# Designing a nanobody against a Kribbella recombinase family protein

The target, a recombinase family protein from Kribbella (possibly one domain of it): MTIIHGEIMEIKKPTRPFVAIYLRELKPMTASEMAHATSFLMTRARRRGFNPDEVEIFVEKLETAPAAFQKMADKLTERGERVMMIPSIKDLDGLGSPPLAVIEALTADRVEVLITGPVT

The starting nanobody, numbered sequentially like the target: QVQLQESGGGLVQAGGSLRLSCKASGITVSDHVMTWYRQAPGKERELVALIARNGRTITVDSVKGRFTISRDNVQNTVYLEMNNLKPEDTAVYYCNAVDVNTGAEYWGQGTQVTVSS

Predicted starting complex, target first:
Amino acid sequence: MTIIHGEIMEIKKPTRPFVAIYLRELKPMTASEMAHATSFLMTRARRRGFNPDEVEIFVEKLETAPAAFQKMADKLTERGERVMMIPSIKDLDGLGSPPLAVIEALTADRVEVLITGPVT
Amino acid sequence: QVQLQESGGGLVQAGGSLRLSCKASGITVSDHVMTWYRQAPGKERELVALIARNGRTITVDSVKGRFTISRDNVQNTVYLEMNNLKPEDTAVYYCNAVDVNTGAEYWGQGTQVTVSS
């Protein structure tokens, strides 16, 4: 790190990106399958230049109440730059609205949605 | 009667460009979420790009920077501009419209895009 006059660390509040990774359990998954999906999505976030401390993963279980989605949305609204990463629009199933309506609402709320493609 | 009619597909060499069109009748494209999907042989249909009613767009990671979705409300037409095409882009491309208020969903018949190496 170079000492720039007056700074070991930047004085300005960083506008750090926050990336919410949302993963919906579309069918029962083992812990191993979930860990693989998580690792896959983390690798994709890293390829886009996000550090691990800039990323939070929200996993939604096979349930009717989308508690993880709501927690994610609350955290996104606290950010100036709102980024969400999902494998596919099917991960937005079960939220009480069709996935495309959810996408439209997210874009209206200035959320950048990144779709990685299915976990392999 | 609602119709989505795709055109502009064809055979193109890798690195080439194509522009797909989806002409709509019976609906207004600006009142719907308009989406391009594609389906390669033996694979499930996958989303490529969408344009929301407010004009914001989303493009899947594999085509980001290469494909651009746009909308012409006067011509009632949605486009997919495809640049730097690769063999893995070979698929049937489908136009889709969803009325998010009623849930009504409409599909075109598809247009073939074949990218040769």

All structures and binding changes here are computer predictions, with nothing measured in the lab.

## 1. Binder positions 50 and 98

Would mutating leucine 50 to serine and valine 98 to threonine compromise the binder's hold? Yes, severely, the model predicts. In the starting design, Leu50 in the CDR2 loop rests on the target's Ile103, and Val98 in CDR3 on its Leu100. The variant has no reliable pose, perhaps because hydroxyl groups suit this greasy patch of helix poorly.

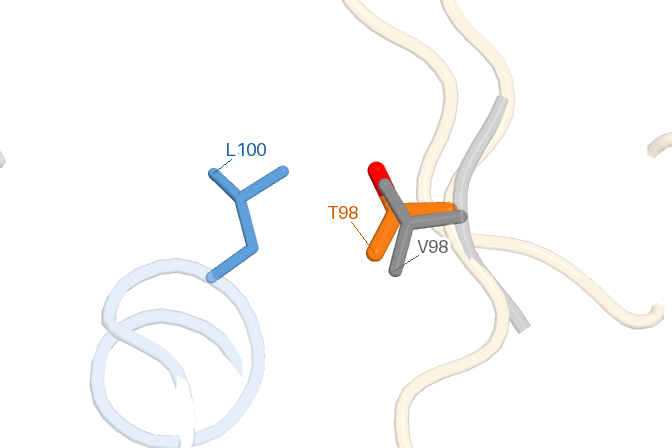
Valine 98 to threonine, overlaid on the parent's pose near target Leu100, with the old side chain gray, the new one orange and the target blue. The close-ups each come from a single predicted structure, whose polar contacts are dashed; the text counts only contacts that most of the models share.

## 2. Positions 50 and 54

Which way does binding move with leucine 50 to tryptophan and asparagine 54 to aspartate? Sharply downward, in the prediction, with no convincing complex. Tryptophan may be too big for Leu50's spot against target Ile103. Asn54 only brushes the target, but an acid there could repel its Glu104.

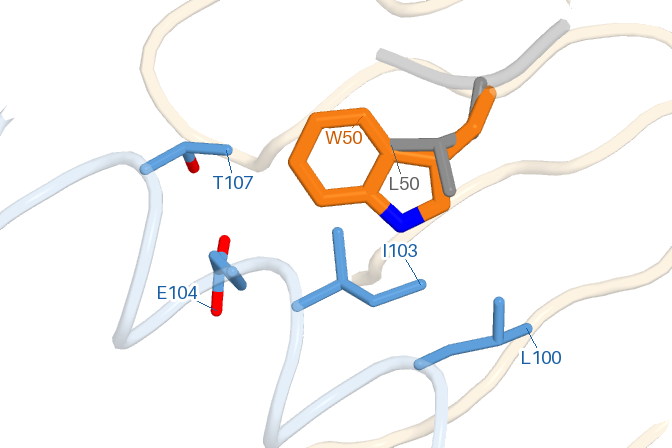
Leucine 50 to tryptophan, with target Leu100, Ile103, Glu104 and Thr107.

## 3. Positions 35, 52 and 53

Do threonine 35 to arginine, alanine 52 to valine and arginine 53 to tyrosine give the target a stronger partner? No, a far weaker one is predicted. Thr35 grazes target Leu100, while Ala52 and Arg53 lie against target Glu104. Added bulk at 35 and 52 may crowd the helix, but without a trustworthy pose the cause stays open.

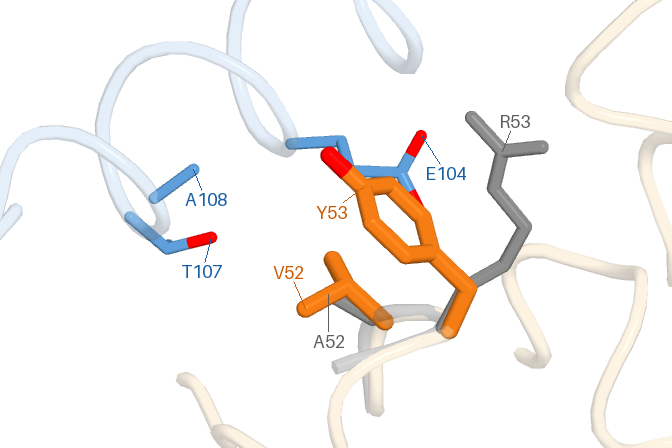
Arginine 53 to tyrosine and alanine 52 to valine, overlaid on the parent's pose near target Glu104, Thr107 and Ala108.

## 4. Position 53

Which binds more tightly, the arginine 53 to leucine variant or the parent sequence? The variant, according to the model, so it becomes the parent. Leucine gives up the salt bridge to target Glu104 but keeps the packing and backbone hydrogen bond there. Binder Ala52 gains contact with target Thr107, while binder Ile58 leaves target Ile103. Fit apparently matters more here than pairing charges.

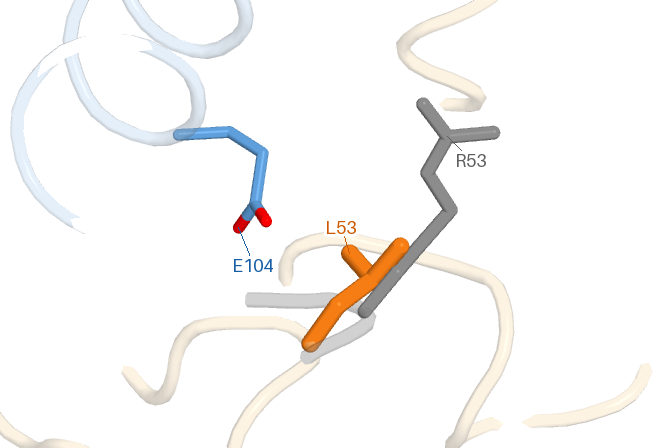
Arginine 53 to leucine, beside target Glu104.

## 5. Positions 53, 56 and 100

If we swap leucine 53 to asparagine, arginine 56 to histidine and valine 100 to methionine, does the binder hold on differently? Yes, its predicted hold is far weaker. In the parent, Leu53 meets target Glu104, Arg56 meets Thr107, and Val100 meets Ala101 and Glu104. This step disturbs all three footholds and yields no dependable pose, so blame cannot be assigned.

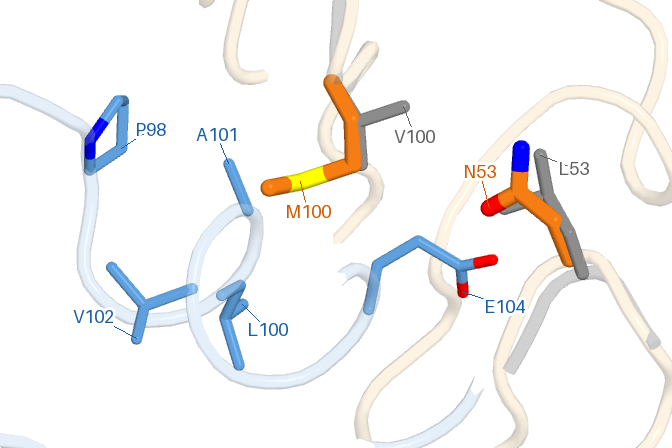
Valine 100 to methionine and leucine 53 to asparagine, overlaid on the parent's pose near target Leu100, Ala101 and Glu104.

## 6. Position 56

Arginine 56 to glutamine makes a better binder: agree or disagree? Disagree; it is predicted to bind worse. Arg56 leans on target Thr107, whereas the shorter glutamine only skims Thr107 and Val111. That lost packing may matter in this parent.

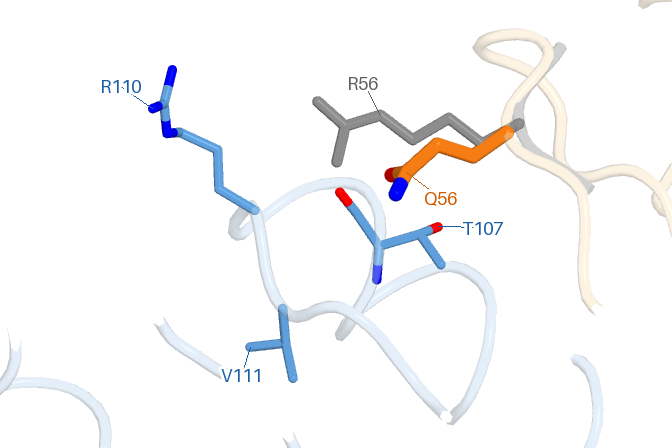
Arginine 56 to glutamine, with target Thr107, Arg110 and Val111.

## 7. Positions 50, 58 and 100

Would leucine 50 to tryptophan, isoleucine 58 to tryptophan and valine 100 to arginine loosen the grip? Yes, greatly, by the model's estimate. The parent's compact side chains fit against target Ile103, the strand residues Val113 and Ile115, and Ala101 and Glu104, respectively. Three larger ones may overfill the interface, though no credible pose emerges to show it.

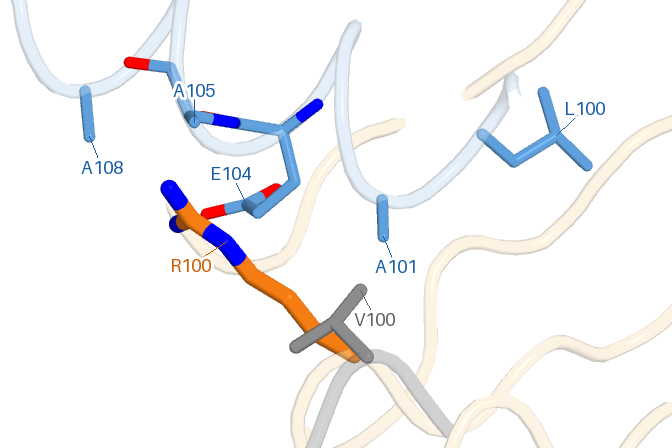
Valine 100 to arginine, overlaid on the parent's pose near target Leu100, Ala101 and Glu104.

## 8. Position 58

Where does isoleucine 58 to leucine take binding? Steeply downward, the model says. Ile58 sits against target Val113 and Ile115, and with leucine the complex cannot be placed reliably. The two side chains are isomers that branch at different carbons, which suggests this site is sensitive to shape as well as greasiness.

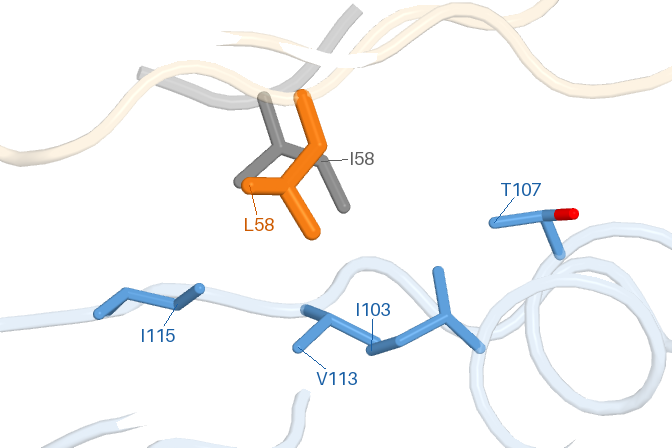
Isoleucine 58 to leucine, with target Ile103, Thr107, Val113 and Ile115.

## 9. Positions 50 and 103

Does the target get a stronger partner from leucine 50 to alanine and glycine 103 to arginine? No, a much weaker one is expected, with no clear pose. Alanine probably cannot reach target Ile103 as Leu50 does. The binder's Gly103 hardly meets target Pro98, and arginine's effect there cannot be separated out.

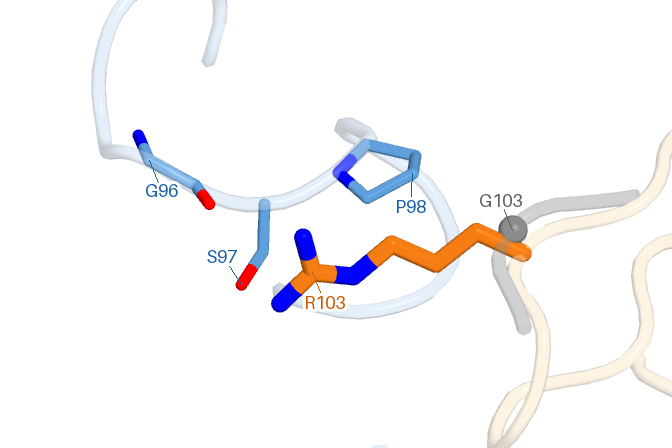
Glycine 103 to arginine, overlaid on the parent's pose near target Gly96, Ser97 and Pro98.

## 10. Positions 50, 56 and 96

Compare the parent with a variant carrying leucine 50 to phenylalanine, arginine 56 to threonine and asparagine 96 to aspartate: which binds more tightly? The parent, by a wide predicted margin. Phe50 keeps target Ile103 and adds Leu100 and Glu104, Thr56 still meets target Thr107, and Asp96 grazes target Leu100 as before. These contacts do not explain the drop, though a charge beside that leucine could be costly.

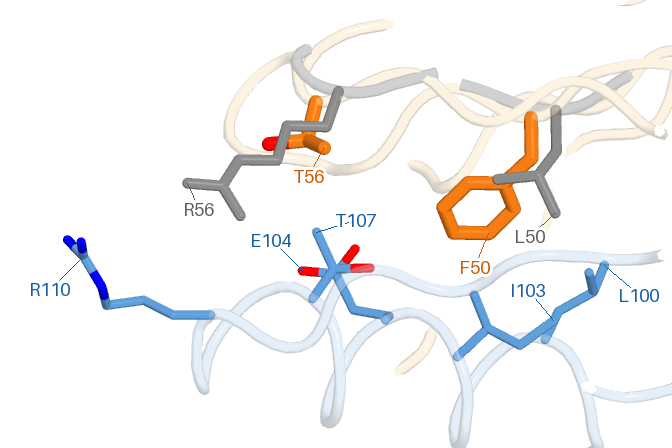
Leucine 50 to phenylalanine and arginine 56 to threonine, with target Leu100, Ile103, Glu104, Thr107 and Arg110.

## 11. Positions 54 and 103

Does swapping asparagine 54 to arginine and glycine 103 to histidine change the hold? Yes, it is predicted to improve, and both mutations carry forward. The old residues only brush the target. Now Arg54 reaches its Ala108, and His103 lies against its loop at Ser97 and Pro98. Both plausibly extend the edges of the interface, and either could be responsible.

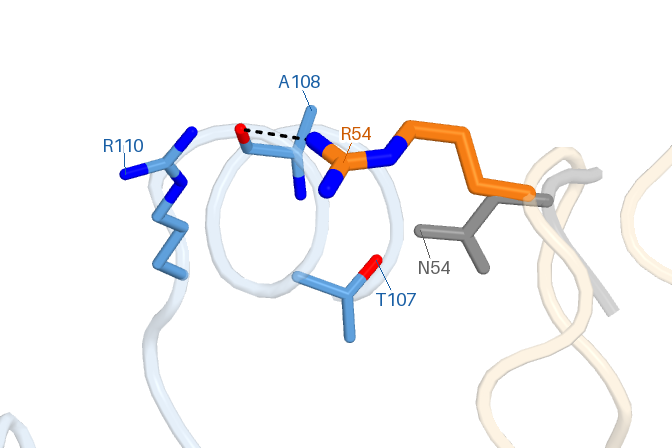
Asparagine 54 to arginine, with target Thr107, Ala108 and Arg110.

## 12. Positions 28, 50 and 98

Threonine 28 to serine, leucine 50 to isoleucine and valine 98 to leucine make a better binder: agree or disagree? Agree, on the prediction, and all three join the parent sequence. Ile50 keeps target Ile103 and adds Leu100, while Leu98 keeps target Leu100 and adds Ala101. Position 28, in CDR1, has no lasting contact either way. Fuller nonpolar cover of the helix is the likely reason, though no mutation is tested alone.

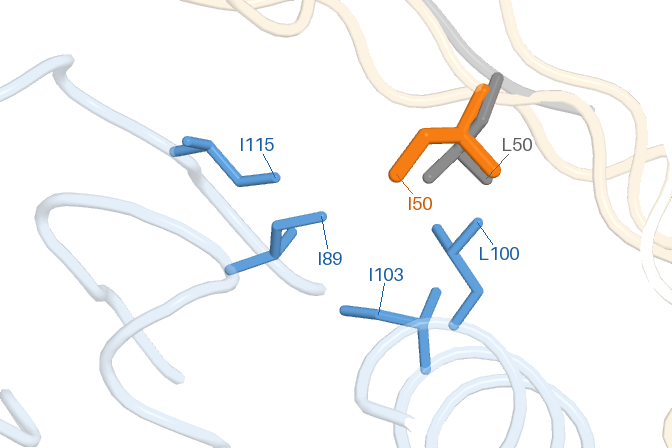
Leucine 50 to isoleucine, with target Ile89, Leu100, Ile103 and Ile115.

## 13. Position 103

Would histidine 103 to asparagine compromise the hold? Unlikely; it is predicted to stay about the same, and the parent keeps histidine. Asparagine loses target Ser97 but retains Pro98, and the binder's framework Tyr37 picks up target Ile89. The Ser97 contact looks dispensable, or is offset.

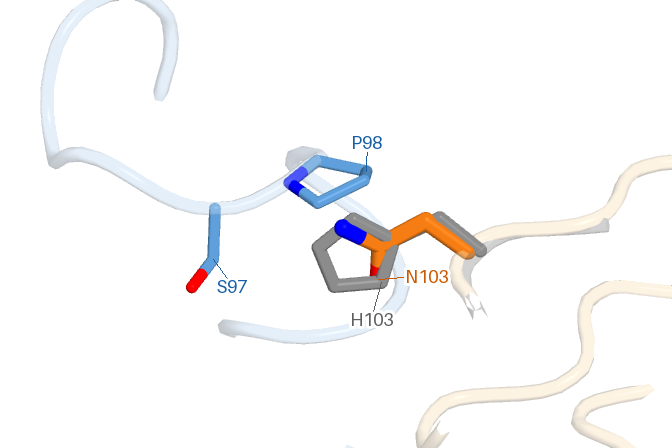
Histidine 103 to asparagine, beside target Ser97 and Pro98.

## 14. Positions 33, 50 and 103

Which way does binding go with valine 33 to serine, isoleucine 50 to tyrosine and histidine 103 to asparagine? Far downward, in the model. Ser33, in CDR1, loses valine's packing on target Leu100 and Glu104. Tyr50 adds hydrogen bonds to that glutamate, but binder Ala52 and Leu53 lose their packing on the helix. Since Asn103 is tolerated alone, suspicion falls on the other two mutations.

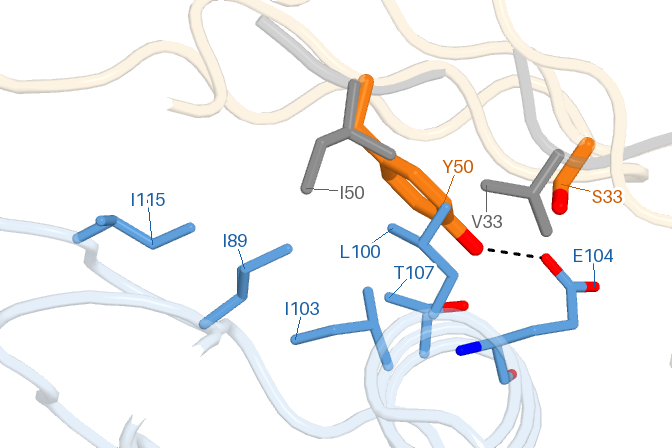
Isoleucine 50 to tyrosine and valine 33 to serine, with target Leu100, Ile103, Glu104 and Thr107.

## 15. Position 53

Does leucine 53 to tyrosine offer the target a stronger partner? No, the model predicts a weaker one. Tyrosine keeps the packing and backbone hydrogen bond with target Glu104, but binder Ala52 loses target Thr107, the contact that arrived with Leu53. Leucine may let this loop settle closer than either tyrosine or arginine does.

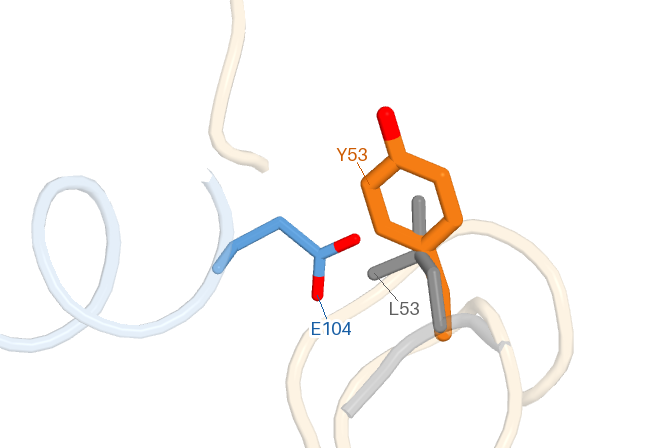
Leucine 53 to tyrosine, beside target Glu104.

## 16. Positions 53, 96 and 98

Which holds tighter, the parent or a variant with leucine 53 to proline, asparagine 96 to serine and leucine 98 to glycine? The parent, by far, in the prediction. Proline has no amide hydrogen, and the backbone bond to target Glu104 disappears. Gly98 gives up target Leu100 and Ala101, and Ser96 loses a faint touch on that leucine. The losses probably add up.

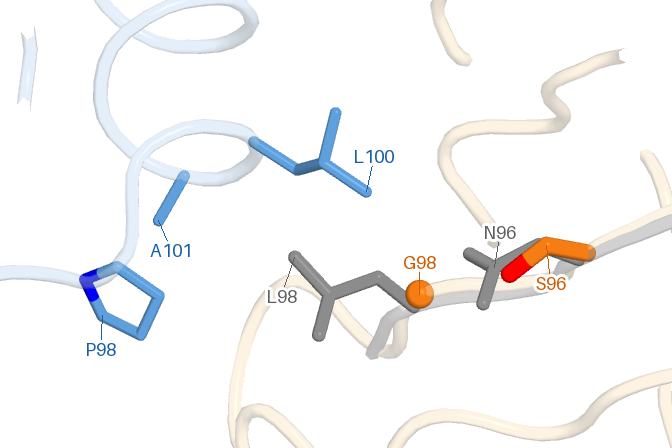
Leucine 98 to glycine and asparagine 96 to serine, with target Pro98, Leu100 and Ala101.

## 17. Position 56

If we swap arginine 56 to asparagine, does the binder hold on differently? Not really; predicted binding is about level, and arginine stays. Asparagine makes no lasting contact, and binder Ile50 slips off target Ile103. In this parent Arg56 only skims target Thr107 and Arg110, so there may be less to lose than in step 6.

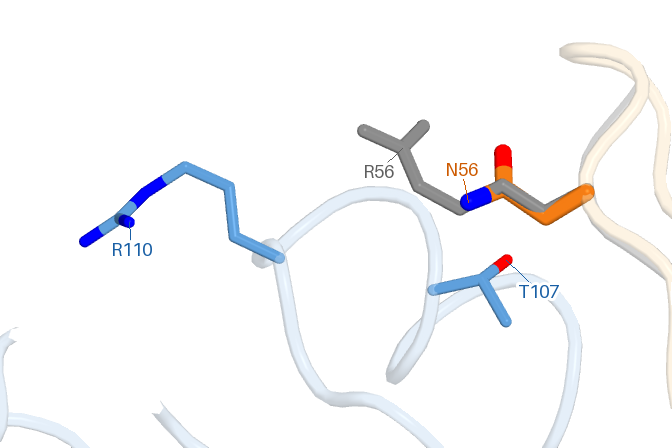
Arginine 56 to asparagine, with target Thr107 and Arg110.

## 18. Position 58

Isoleucine 58 to glycine makes a better binder: agree or disagree? Disagree; it is predicted to bind far worse. Contact with target Val113 and Ile115 vanishes. Binder Val33 and Ile50 also lose target Leu100, and Ala52 loses Thr107, suggesting that Ile58 helps seat the wider interface.

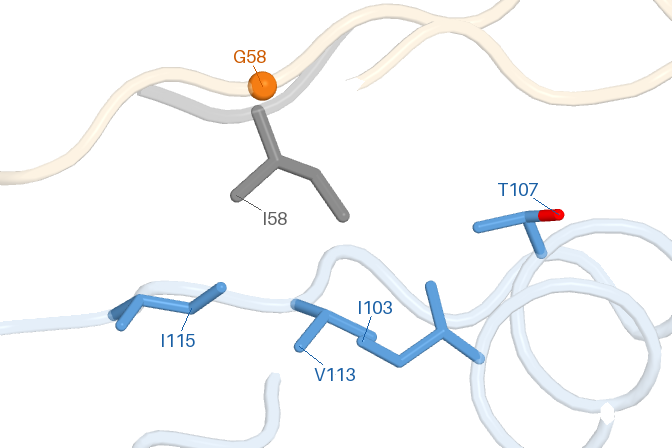
Isoleucine 58 to glycine, with target Ile103, Thr107, Val113 and Ile115.

## What the target wants

The best design comes from step 12. It is predicted to bind far better than the start, with a confidently modelled interface, and carries Ser28, Ile50, Leu53, Arg54, Leu98 and His103.

Its sequence: QVQLQESGGGLVQAGGSLRLSCKASGISVSDHVMTWYRQAPGKERELVAIIALRGRTITVDSVKGRFTISRDNVQNTVYLEMNNLKPEDTAVYYCNALDVNTHAEYWGQGTQVTVSS

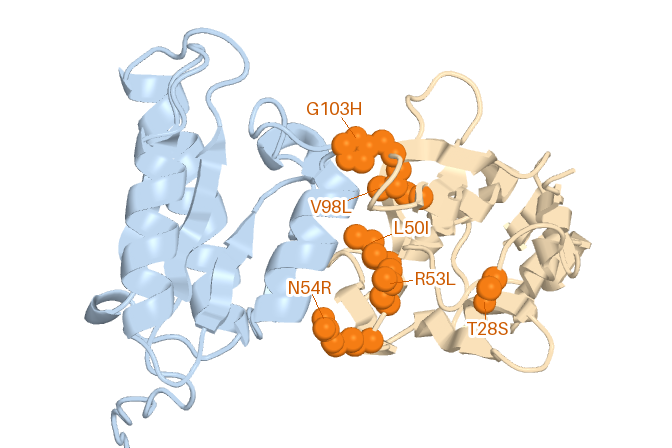
The final complex, with the target pale blue, the binder pale orange and the mutated side chains as orange spheres.

The predictions favor small and medium aliphatic side chains along the target's helix from Leu100 to Thr107, supplied by binder Val33, Ile50, Ala52, Leu53, Leu98 and Val100. At 53, leucine is preferred even over a salt bridge. Against the target's Val113 and Ile115, they favor isoleucine at 58, where both leucine and glycine cost dearly.

The binder's framework adds contacts that no step tests: Leu47 on target Ile89, Val60 on target Ile115, and salt bridges from Glu44 to target Lys90 and from Asp61 to target Arg44 and Arg48. At the edges, binder positions 56 and 103 each tolerate asparagine in the final design.

The predictions discourage aromatic or very small residues at 50 and stripping nonpolar bulk from 33 or 98, although that evidence comes from combined mutations. Overall, they favor a close nonpolar fit over extra bulk or polar contacts.